Designing a minibinder against a Mesorhizobium phasin family protein

The surface that the binder covers is almost entirely helical, with aromatic and aliphatic side chains lying among charged and polar ones. It belongs to the target, a phasin family protein from Mesorhizobium.

Target sequence: MIRNPEEFRAPELAPFVQTSQKFLSAVATMQAHSIRALLRYQIESVSFLKRRFEDELRLVEKLTGGDEFADAFDVFVNFIQNATCDYANEAANFASVGARLAADTAGQVRKEAETTVDDMATATLAT

The starting design is a two-helix minibinder of 69 residues, for which the model finds no reliable placement on the target.

Starting sequence: MEIEEMIKIAEEQQEGVKKQIEETLKRIEEGEDIFETFFDIFILFQLILFYKILEGLIKLLKFKLKKEK

Predicted complex (target, then binder):
């Protein structure tokens, strides 16, 4: 093995400790991303459910407002159509959120790996 | 609005709900995320309820139409 002139700087085994600390930091960062992703899913789910319950409440208020049967039929059918569209759109939105989060997580992992490699390369090539 | 048109509109909405039920079942079968699957099961339950209510409404409207003729 070709000796690195910077070998003199590494007798303390500091590179192993430093690499271990960077690895633990990267794991913690990825854990924070995972928690943030979970919370975003939960917030979106709760926001969607709140919206659906508010629409259901409005439906009940409109139906008990003394409307004619033909008007009540129109209100109900429109509610079903809007709810059905909302369910389809929200399912697609959840899939999109998941895809964006997976891409962001992969990018963060790649960035942390590149930083670690760069740190190791800098320590090796530095003269 | 005539009962015949109400029946037509309700049947069109029921078909739309059926399509969304089928899409939701497909997502549940293909999904691996436990939270997404629970959410899809909730959606499926609501869509099935809509389907049943529309089915009952359509039957009532058809019965009423037959009595008027």
């Amino acid at each position: 093995m070709i000796r690195n002139p910077e070998e003199f700087r590494a007798p303390e085994l500091a590179p192993f400790v430093q690499t271990s600390q960077k690895f633990l930091s990267a794991v913690a960062t990825m854990q924070a991303h995972s928690i943030r992703a979970l919370l975003r899913y939960q917030i979106e789910s709760v926001s969607f459910l709140k919206r659906r319950f508010e629409d259901e409440l409005r439906l009940v208020e409109k139906l008990t407002g003394g409307d004619e049967f033909a008007d009540a039929f129109d209100v109900f059918v429109n509610f079903i159509q809007n709810a059905t569209c909302d369910y389809a759109n929200e399912a697609a939105n959840f899939a999109s959120v998941g895809a964006r989060l997976a891409a962001d997580t992969a990018g963060q992992v790649r960035k942390e790996a590149e930083t670690t490699v760069d740190d190791m390369a800098t320590a090796t090539l530095a003269t | 609005m005539e009962i015949e048109e109400m029946i037509k509109i309700a049947e069109e909405q029921q078909e739309g709900v059926k399509k969304q039920i089928e899409e939701t079942l497909k997502r549940i079968e293909e999904g691996e995320d436990i939270f997404e699957t629970f959410f899809d099961i909730f959606i499926l339950f609501q869509l099935i309820l809509f389907y049943k209510i529309l089915e009952g409404l359509i039957k009532l409207l058809k019965f009423k139409l037959k009595k008027e003729k």

All structures and outcomes here are computed predictions, untested by experiment. Each candidate is made from the best design so far, and every change is to the binder.

1. The change is F to K at position 39, in the second helix. With the starting pose uncertain, F39 has no contacts to assign. Put simply, the change is predicted to make the binder stick more tightly. A definite pose appears, with K39 lying against target E90 in a salt bridge. That charge pair, which phenylalanine cannot form, probably helps fix the helix in place. This becomes the best design so far.

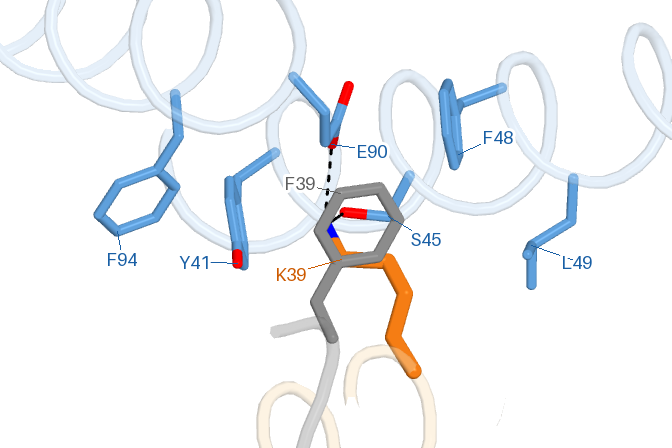
F to K at position 39, with the old side chain gray, the new one orange, and target residues including Y41, S45 and E90 blue. Here and below, any dashes link polar atoms that lie close in one sampled model; the text follows the consensus of the predictions, so the two can differ.

2. This candidate combines K to N at position 39, L to Y at position 47 and L to M at position 61. The old residues touch target E90, Y87 and F69, respectively. Per the model, the set probably impairs recognition of the target. The pose becomes uncertain, plausibly because neutral asparagine cannot keep the salt bridge, though the other changes may contribute. The set is dropped.

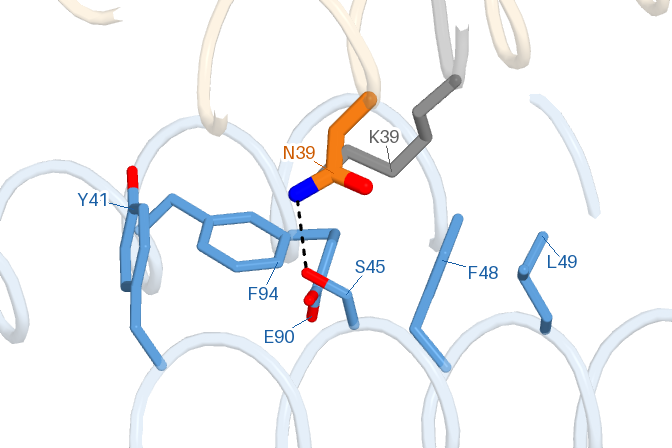
K to N at position 39, near target Y41, S45 and E90.

3. The changes are M to K at position 6 and L to I at position 60. M6, in the first helix, rests on target F69, A70 and F73, while L60 has no steady partner. The pair leaves predicted binding about unchanged and is not kept. K6 retains only target F73, perhaps through its hydrocarbon stem. Gains elsewhere, including a hydrogen bond from K39 to target Y41, may offset the lost packing.

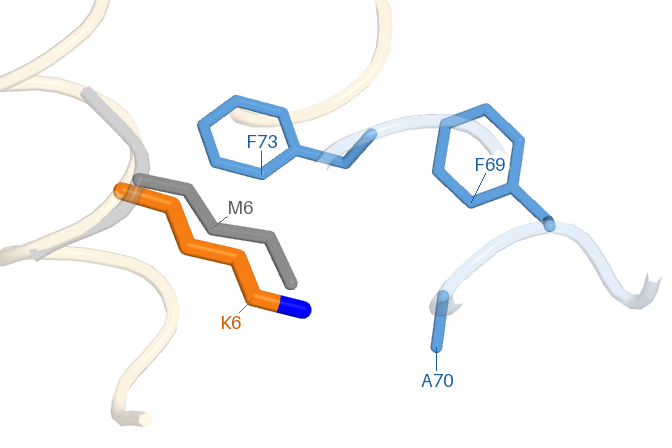
M to K at position 6, near target F69, A70 and F73.

4. The change is M to F at position 6, again replacing the methionine against target F69, A70 and F73. Once it is introduced, the design is expected to be a much weaker binder. No dependable pose remains. A rigid ring may not fit where flexible methionine and lysine do, and M6 stays.

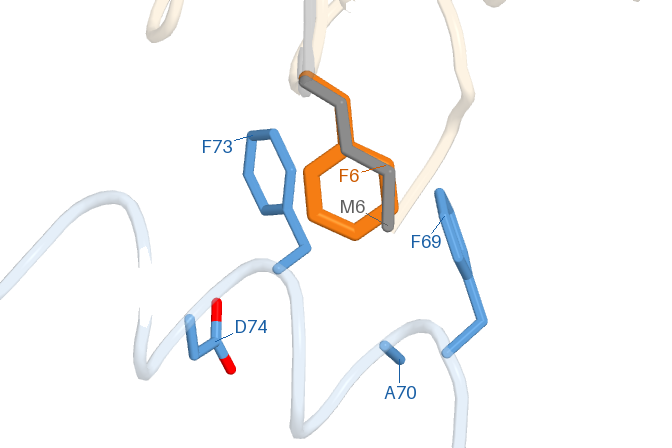
M to F at position 6, overlaid on the earlier pose beside target F69, A70, F73 and D74.

5. This candidate pairs K to F at position 39 with Q to F at position 46. K39 forms the salt bridge to target E90, and Q46 lies against target Y87. In short, the modelled binder sticks less tightly, and the pair is discarded. The pose is uncertain, as it is with F39 in the starting design, which suggests that the lysine matters. The effect of F46 cannot be separated.

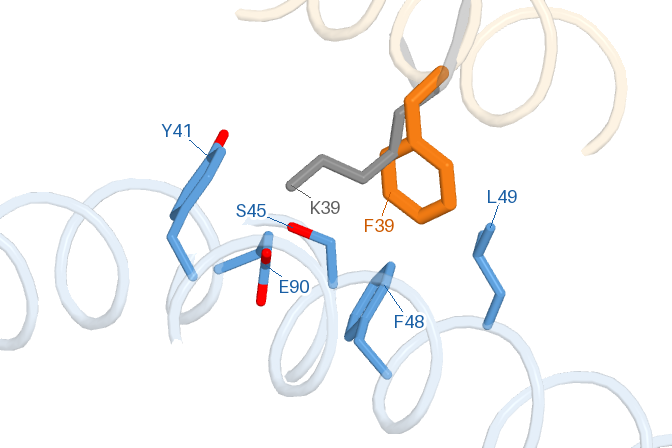
K to F at position 39, overlaid on the earlier pose beside target Y41, L49 and E90.

6. The change is L to M at position 61, late in the second helix, where leucine touches target F69. According to the model, recognition probably stays intact. M61 reaches target F69 and F73, while binder L57 loses target F73 and binder F50 loses target Y87. Hydrophobic contact seems merely redistributed, and L61 stays.

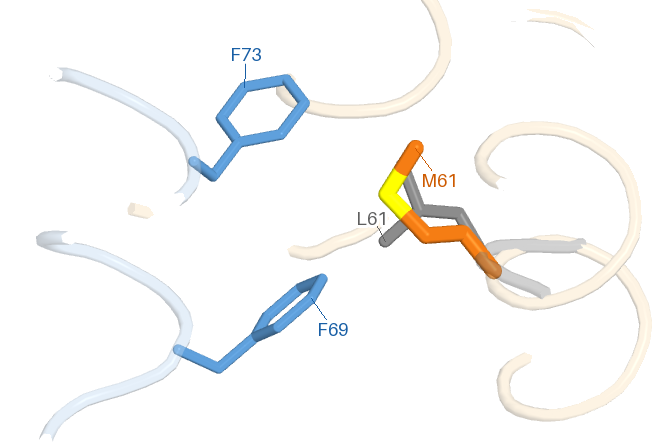
L to M at position 61, near target F69 and F73.

7. The changes are Q to K at position 46, L to N at position 47 and F to N at position 50, midway along the second helix. All the old residues touch target Y87, and F50 also meets target F79, I80 and A83. The set greatly weakens predicted binding and is dropped. The model cannot place the binder, possibly because so much polarity arrives at once opposite a largely nonpolar patch.

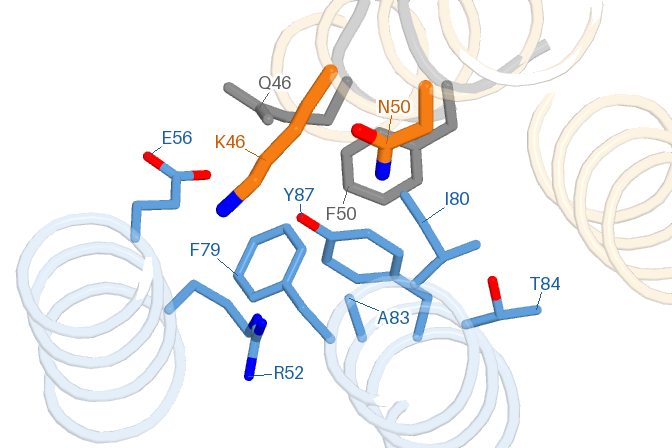
F to N at position 50 and Q to K at position 46, overlaid on the earlier pose beside target E56, I80 and Y87.

8. This candidate carries I to F at position 43, Q to F at position 46 and F to E at position 50. The old residues share target Y87, with I43 also on target F48 and F50 on target F79, I80 and A83. With these changes, the design becomes a far weaker binder in the model and is set aside. Its pose is unresolved. Crowding by the new rings or burial of the glutamate could be responsible.

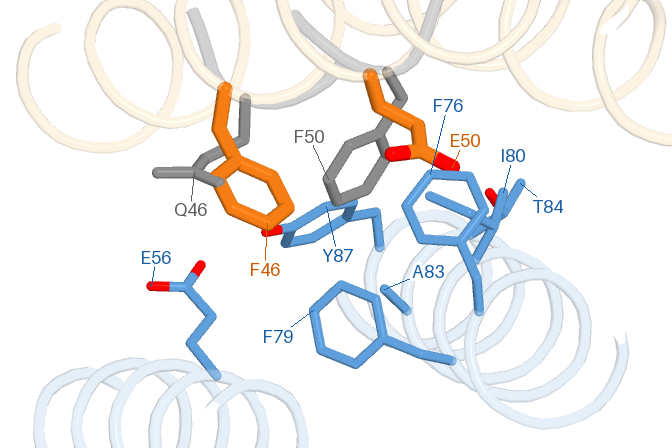
F to E at position 50 and Q to F at position 46, overlaid on the earlier pose beside target F79, I80 and Y87.

9. The change is L to Y at position 57, where leucine sits against target F73 and F76. Simply put, the binder is predicted to stick much less tightly. It loses its defined placement, which suggests that the space beside these target rings suits a compact aliphatic side chain better than a large ring with a hydroxyl. L57 stays.

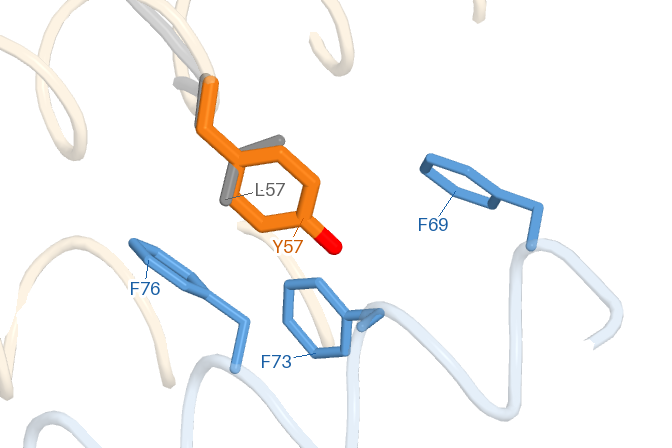
L to Y at position 57, overlaid on the earlier pose beside target F69, F73 and F76.

10. The changes are Q to L at position 13 and D to L at position 33. Q13 touches target V77 and Q81, while D33, in the loop between the helices, grazes target Y41. Per the model, the pair probably leaves recognition much as it is. L13 adds target I80 and L33 meets target F94, but binder I9 and I43 lose target V77 and F48, respectively. Gains and losses may cancel, and neither change is kept.

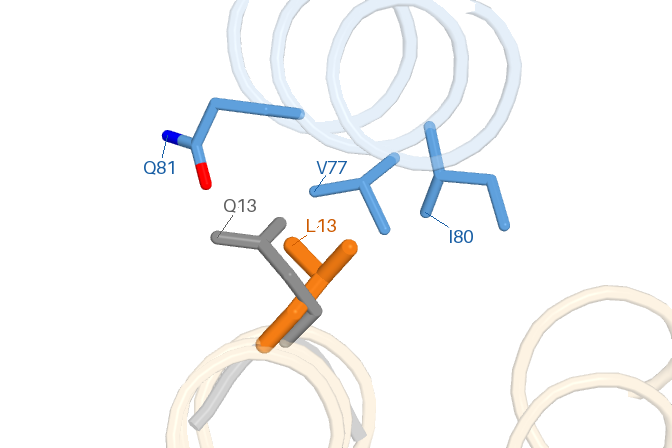
Q to L at position 13, near target V77, I80 and Q81.

11. This candidate combines G to S at position 16, F to L at position 35 and K to E at position 64. G16 brushes target T84, F35 has no lasting contact, and K64 only just reaches target F69. The set weakens computed binding and is dropped. The pose becomes unreliable, which such marginal contacts do not explain.

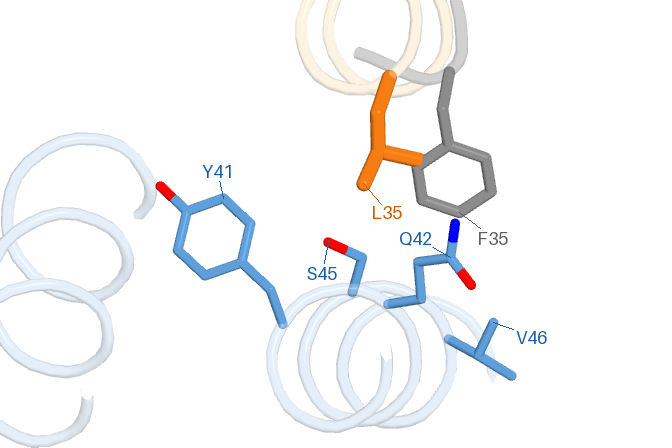
F to L at position 35, near target Y41, Q42, S45 and V46.

12. The first helix takes I to L at position 9, Q to R at position 13 and V to Y at position 17. I9 touches target F73 and V77, Q13 touches target V77 and Q81, and V17 skims target I80 and T84. Once these are in, the design is predicted to be a much weaker binder. No clear pose emerges, perhaps because the larger arginine and tyrosine crowd the facing target helix. None is carried forward.

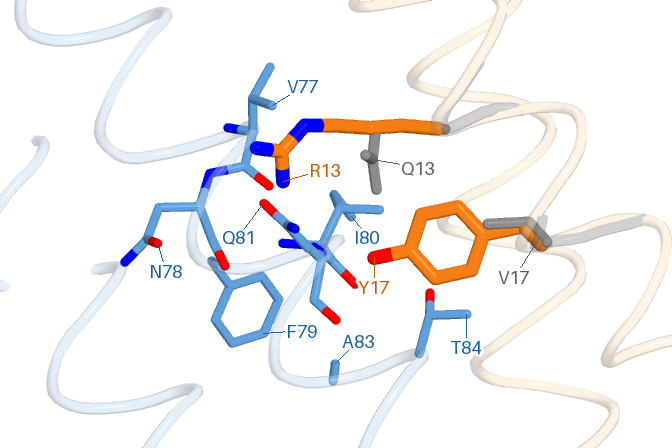
Q to R at position 13 and V to Y at position 17, overlaid on the earlier pose beside target I80, Q81 and T84.

13. The changes are E to R at position 36 and L to K at position 57. E36 hydrogen-bonds to target Y41 and leans on target F94, while L57 meets target F73 and F76. In plain terms, the modelled binder holds on far less tightly, and the pair is discarded. Its placement is uncertain. Either the charge reversal or the new charge beside the target's rings could account for this.

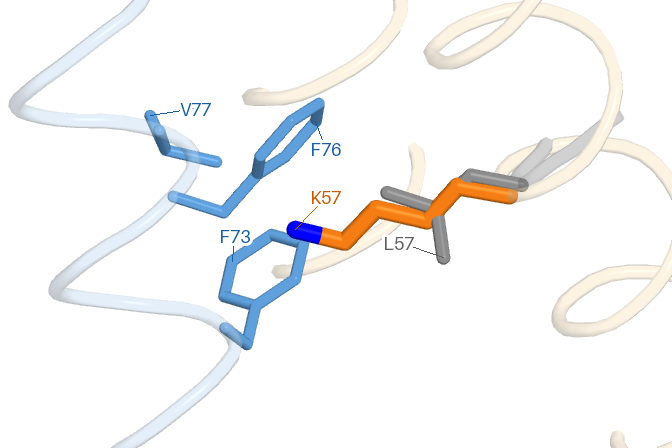
L to K at position 57, overlaid on the earlier pose beside target F73, F76 and V77.

14. This candidate pairs G to I at position 16 with F to D at position 50. G16 hardly reaches target T84, while F50 covers target F79, I80, A83 and Y87. By the model's account, the pair probably enhances recognition. I16 rests on target T84, D50 keeps only target I80, and binder Q13 and Q20 gain hydrogen bonds to target T84, the latter to its backbone. Isoleucine may fill a gap and steady the helix, outweighing the lost ring, but neither change is tested alone. Both enter the best design so far.

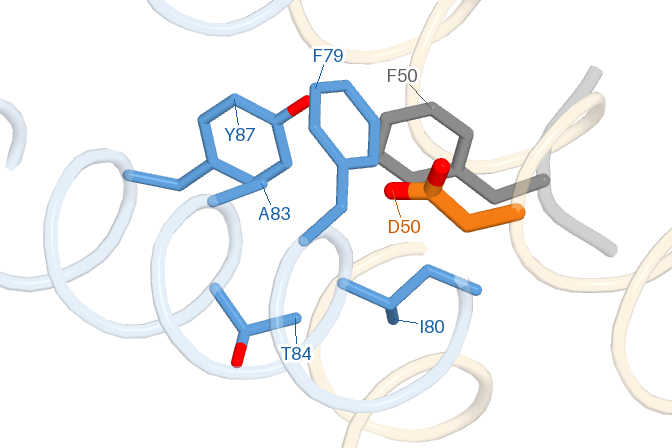
F to D at position 50, near target F79, I80, A83 and Y87.

15. The changes are Q to Y at position 13, F to V at position 42 and L to F at position 57. Q13 touches target I80 and Q81 and hydrogen-bonds to target T84. F42 lies among target F48, L49, R52 and F53, and L57 now meets target F69 and F76. The set sharply weakens predicted binding and is dropped. The pose shifts, leaving Y13 on target I80, V42 on target F48 and L49, and F57 on target L63 and F76. Lost hydrogen bonds to target T84 and thinner packing at position 42 are plausible causes.

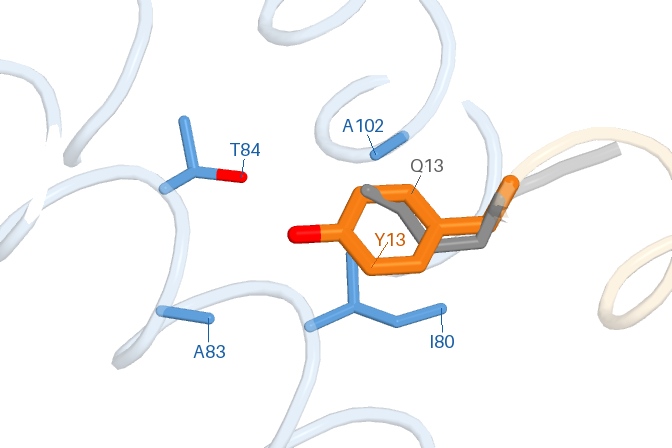
Q to Y at position 13, with the old binder overlaid on the new pose beside target I80, A83 and T84.

16. This candidate carries Q to L at position 46 and L to I at position 60. Q46 now hydrogen-bonds to target E56 and touches target Y87, and L60 touches target F69. With the pair introduced, the design is expected to bind far more weakly, and it is set aside. The model settles on no pose. The lost hydrogen bond may matter, as may a beta-branched residue at a position that now meets the target.

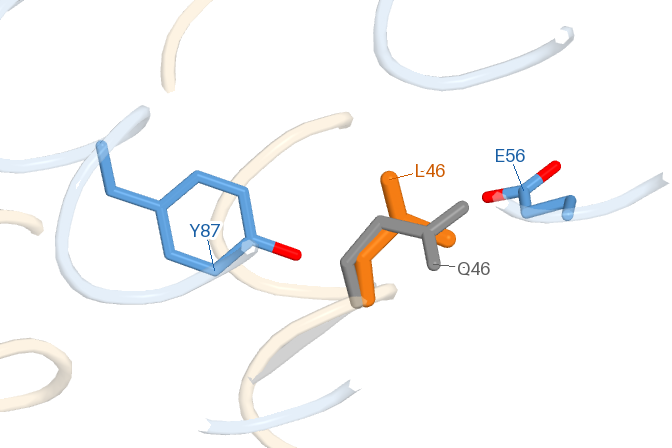
Q to L at position 46, overlaid on the earlier pose beside target E56 and Y87.

17. The changes are M to K at position 6, F to V at position 42 and I to M at position 53. M6 touches target F69 and F73, F42 touches target F48, L49, R52 and F53, and I53 touches target F76 and I80. Put simply, the binder is predicted to stick far less tightly. The new residues keep only target F73, L49 and F76, respectively. As in candidate 15, valine seems too small to replace the ring, though its effect is not isolated. The set is dropped.

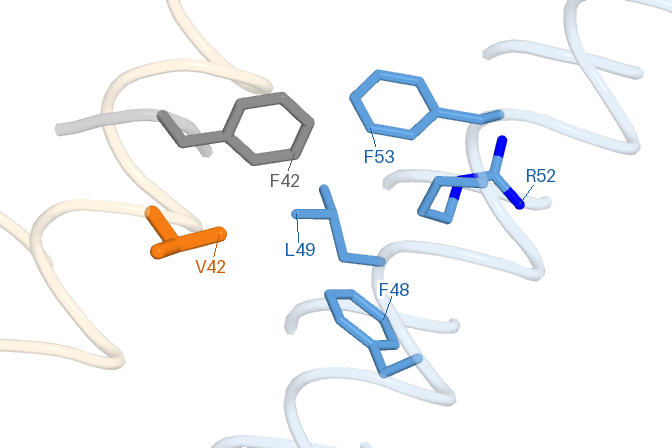
F to V at position 42, near target F48, L49, R52 and F53.

18. This candidate pairs A to P at position 10 with I to W at position 53. A10 touches target F73, and I53 lies on target F76 and I80. Per the model, the pair probably impairs recognition severely, and neither change is kept. No trustworthy pose remains. Proline may disrupt the first helix, and tryptophan may be too bulky for its site.

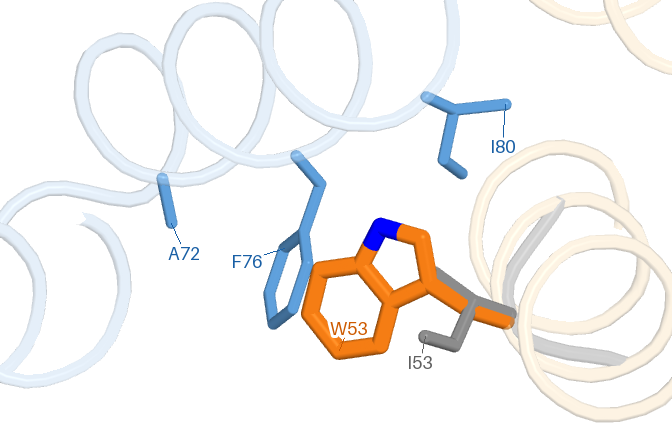
I to W at position 53, overlaid on the earlier pose beside target A72, F76 and I80.

19. The changes are M to K at position 6, Q to L at position 46 and L to A at position 54. M6 touches target F69 and F73, Q46 engages target E56 and Y87, and L54 touches target I80. The set strengthens predicted binding and is kept. K6 stays on target F73 and forms a salt bridge with target D71, L46 lies against target R52, F53 and E56, and A54 meets target F76. K6 and L46 each appear in earlier candidates that bring no gain, so context probably matters. The small alanine may let the helix settle where both are useful.

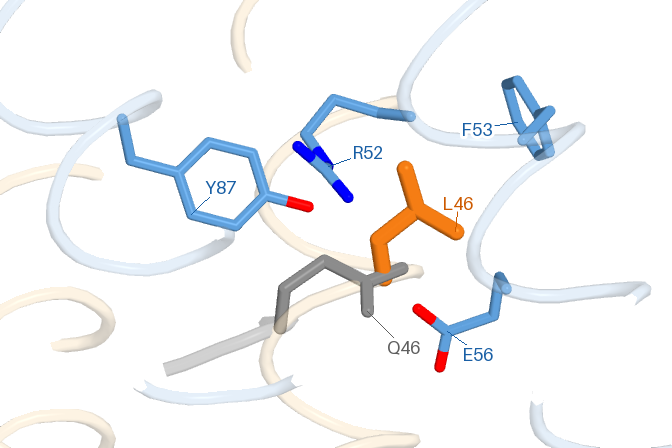
Q to L at position 46, near target R52, F53, E56 and Y87.

Candidate 19 is the best design overall and is predicted to bind far better than the start. It differs from the starting design by K6, I16, K39, L46, D50 and A54.

Final sequence: MEIEEKIKIAEEQQEIVKKQIEETLKRIEEGEDIFETFKDIFILFLLILDYKIAEGLIKLLKFKLKKEK

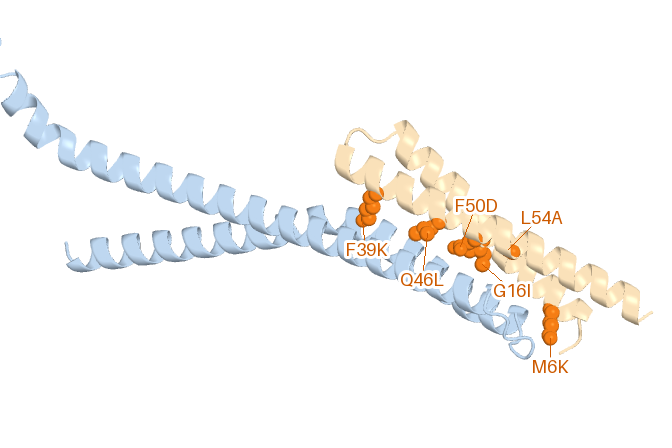
The whole final complex, with the target pale blue, the binder pale orange, and side chains that differ from the start as orange spheres.

The predictions favor a long hydrophobic face held in register by polar contacts. The clearest evidence is for lysine at binder position 39, which helps on its own and, in the final complex, pairs with target E90 and hydrogen-bonds to target Y41 and S45. Binder E36 also hydrogen-bonds to target Y41, and at the far end of the interface binder K6 pairs with target D71.

Along the second helix, the favored design has an aromatic ring at position 42 against target L49 and F53, and aliphatic residues at positions 43 and 47 against target Y87. Moderately sized aliphatic residues at positions 53 and 57 cover target F76, with L57 also on target F73. On the first helix, I16 and the hydrogen-bonding Q20 hold target T84, while Q13 and V17 rest on target I80. Binder I16 and D50 are supported only as a pair, and K6, L46 and A54 only as a group. D50 ends up near the like charge of target E56, so aspartate may not be ideal there.

The predictions argue against aromatic replacements at binder positions 6 and 57, each unfavorable alone. With less certainty, because these changes come in groups, they also argue against removing the charge at position 39, shrinking position 42, making positions 47 and 50 polar together, and introducing proline at position 10 or tryptophan at position 53.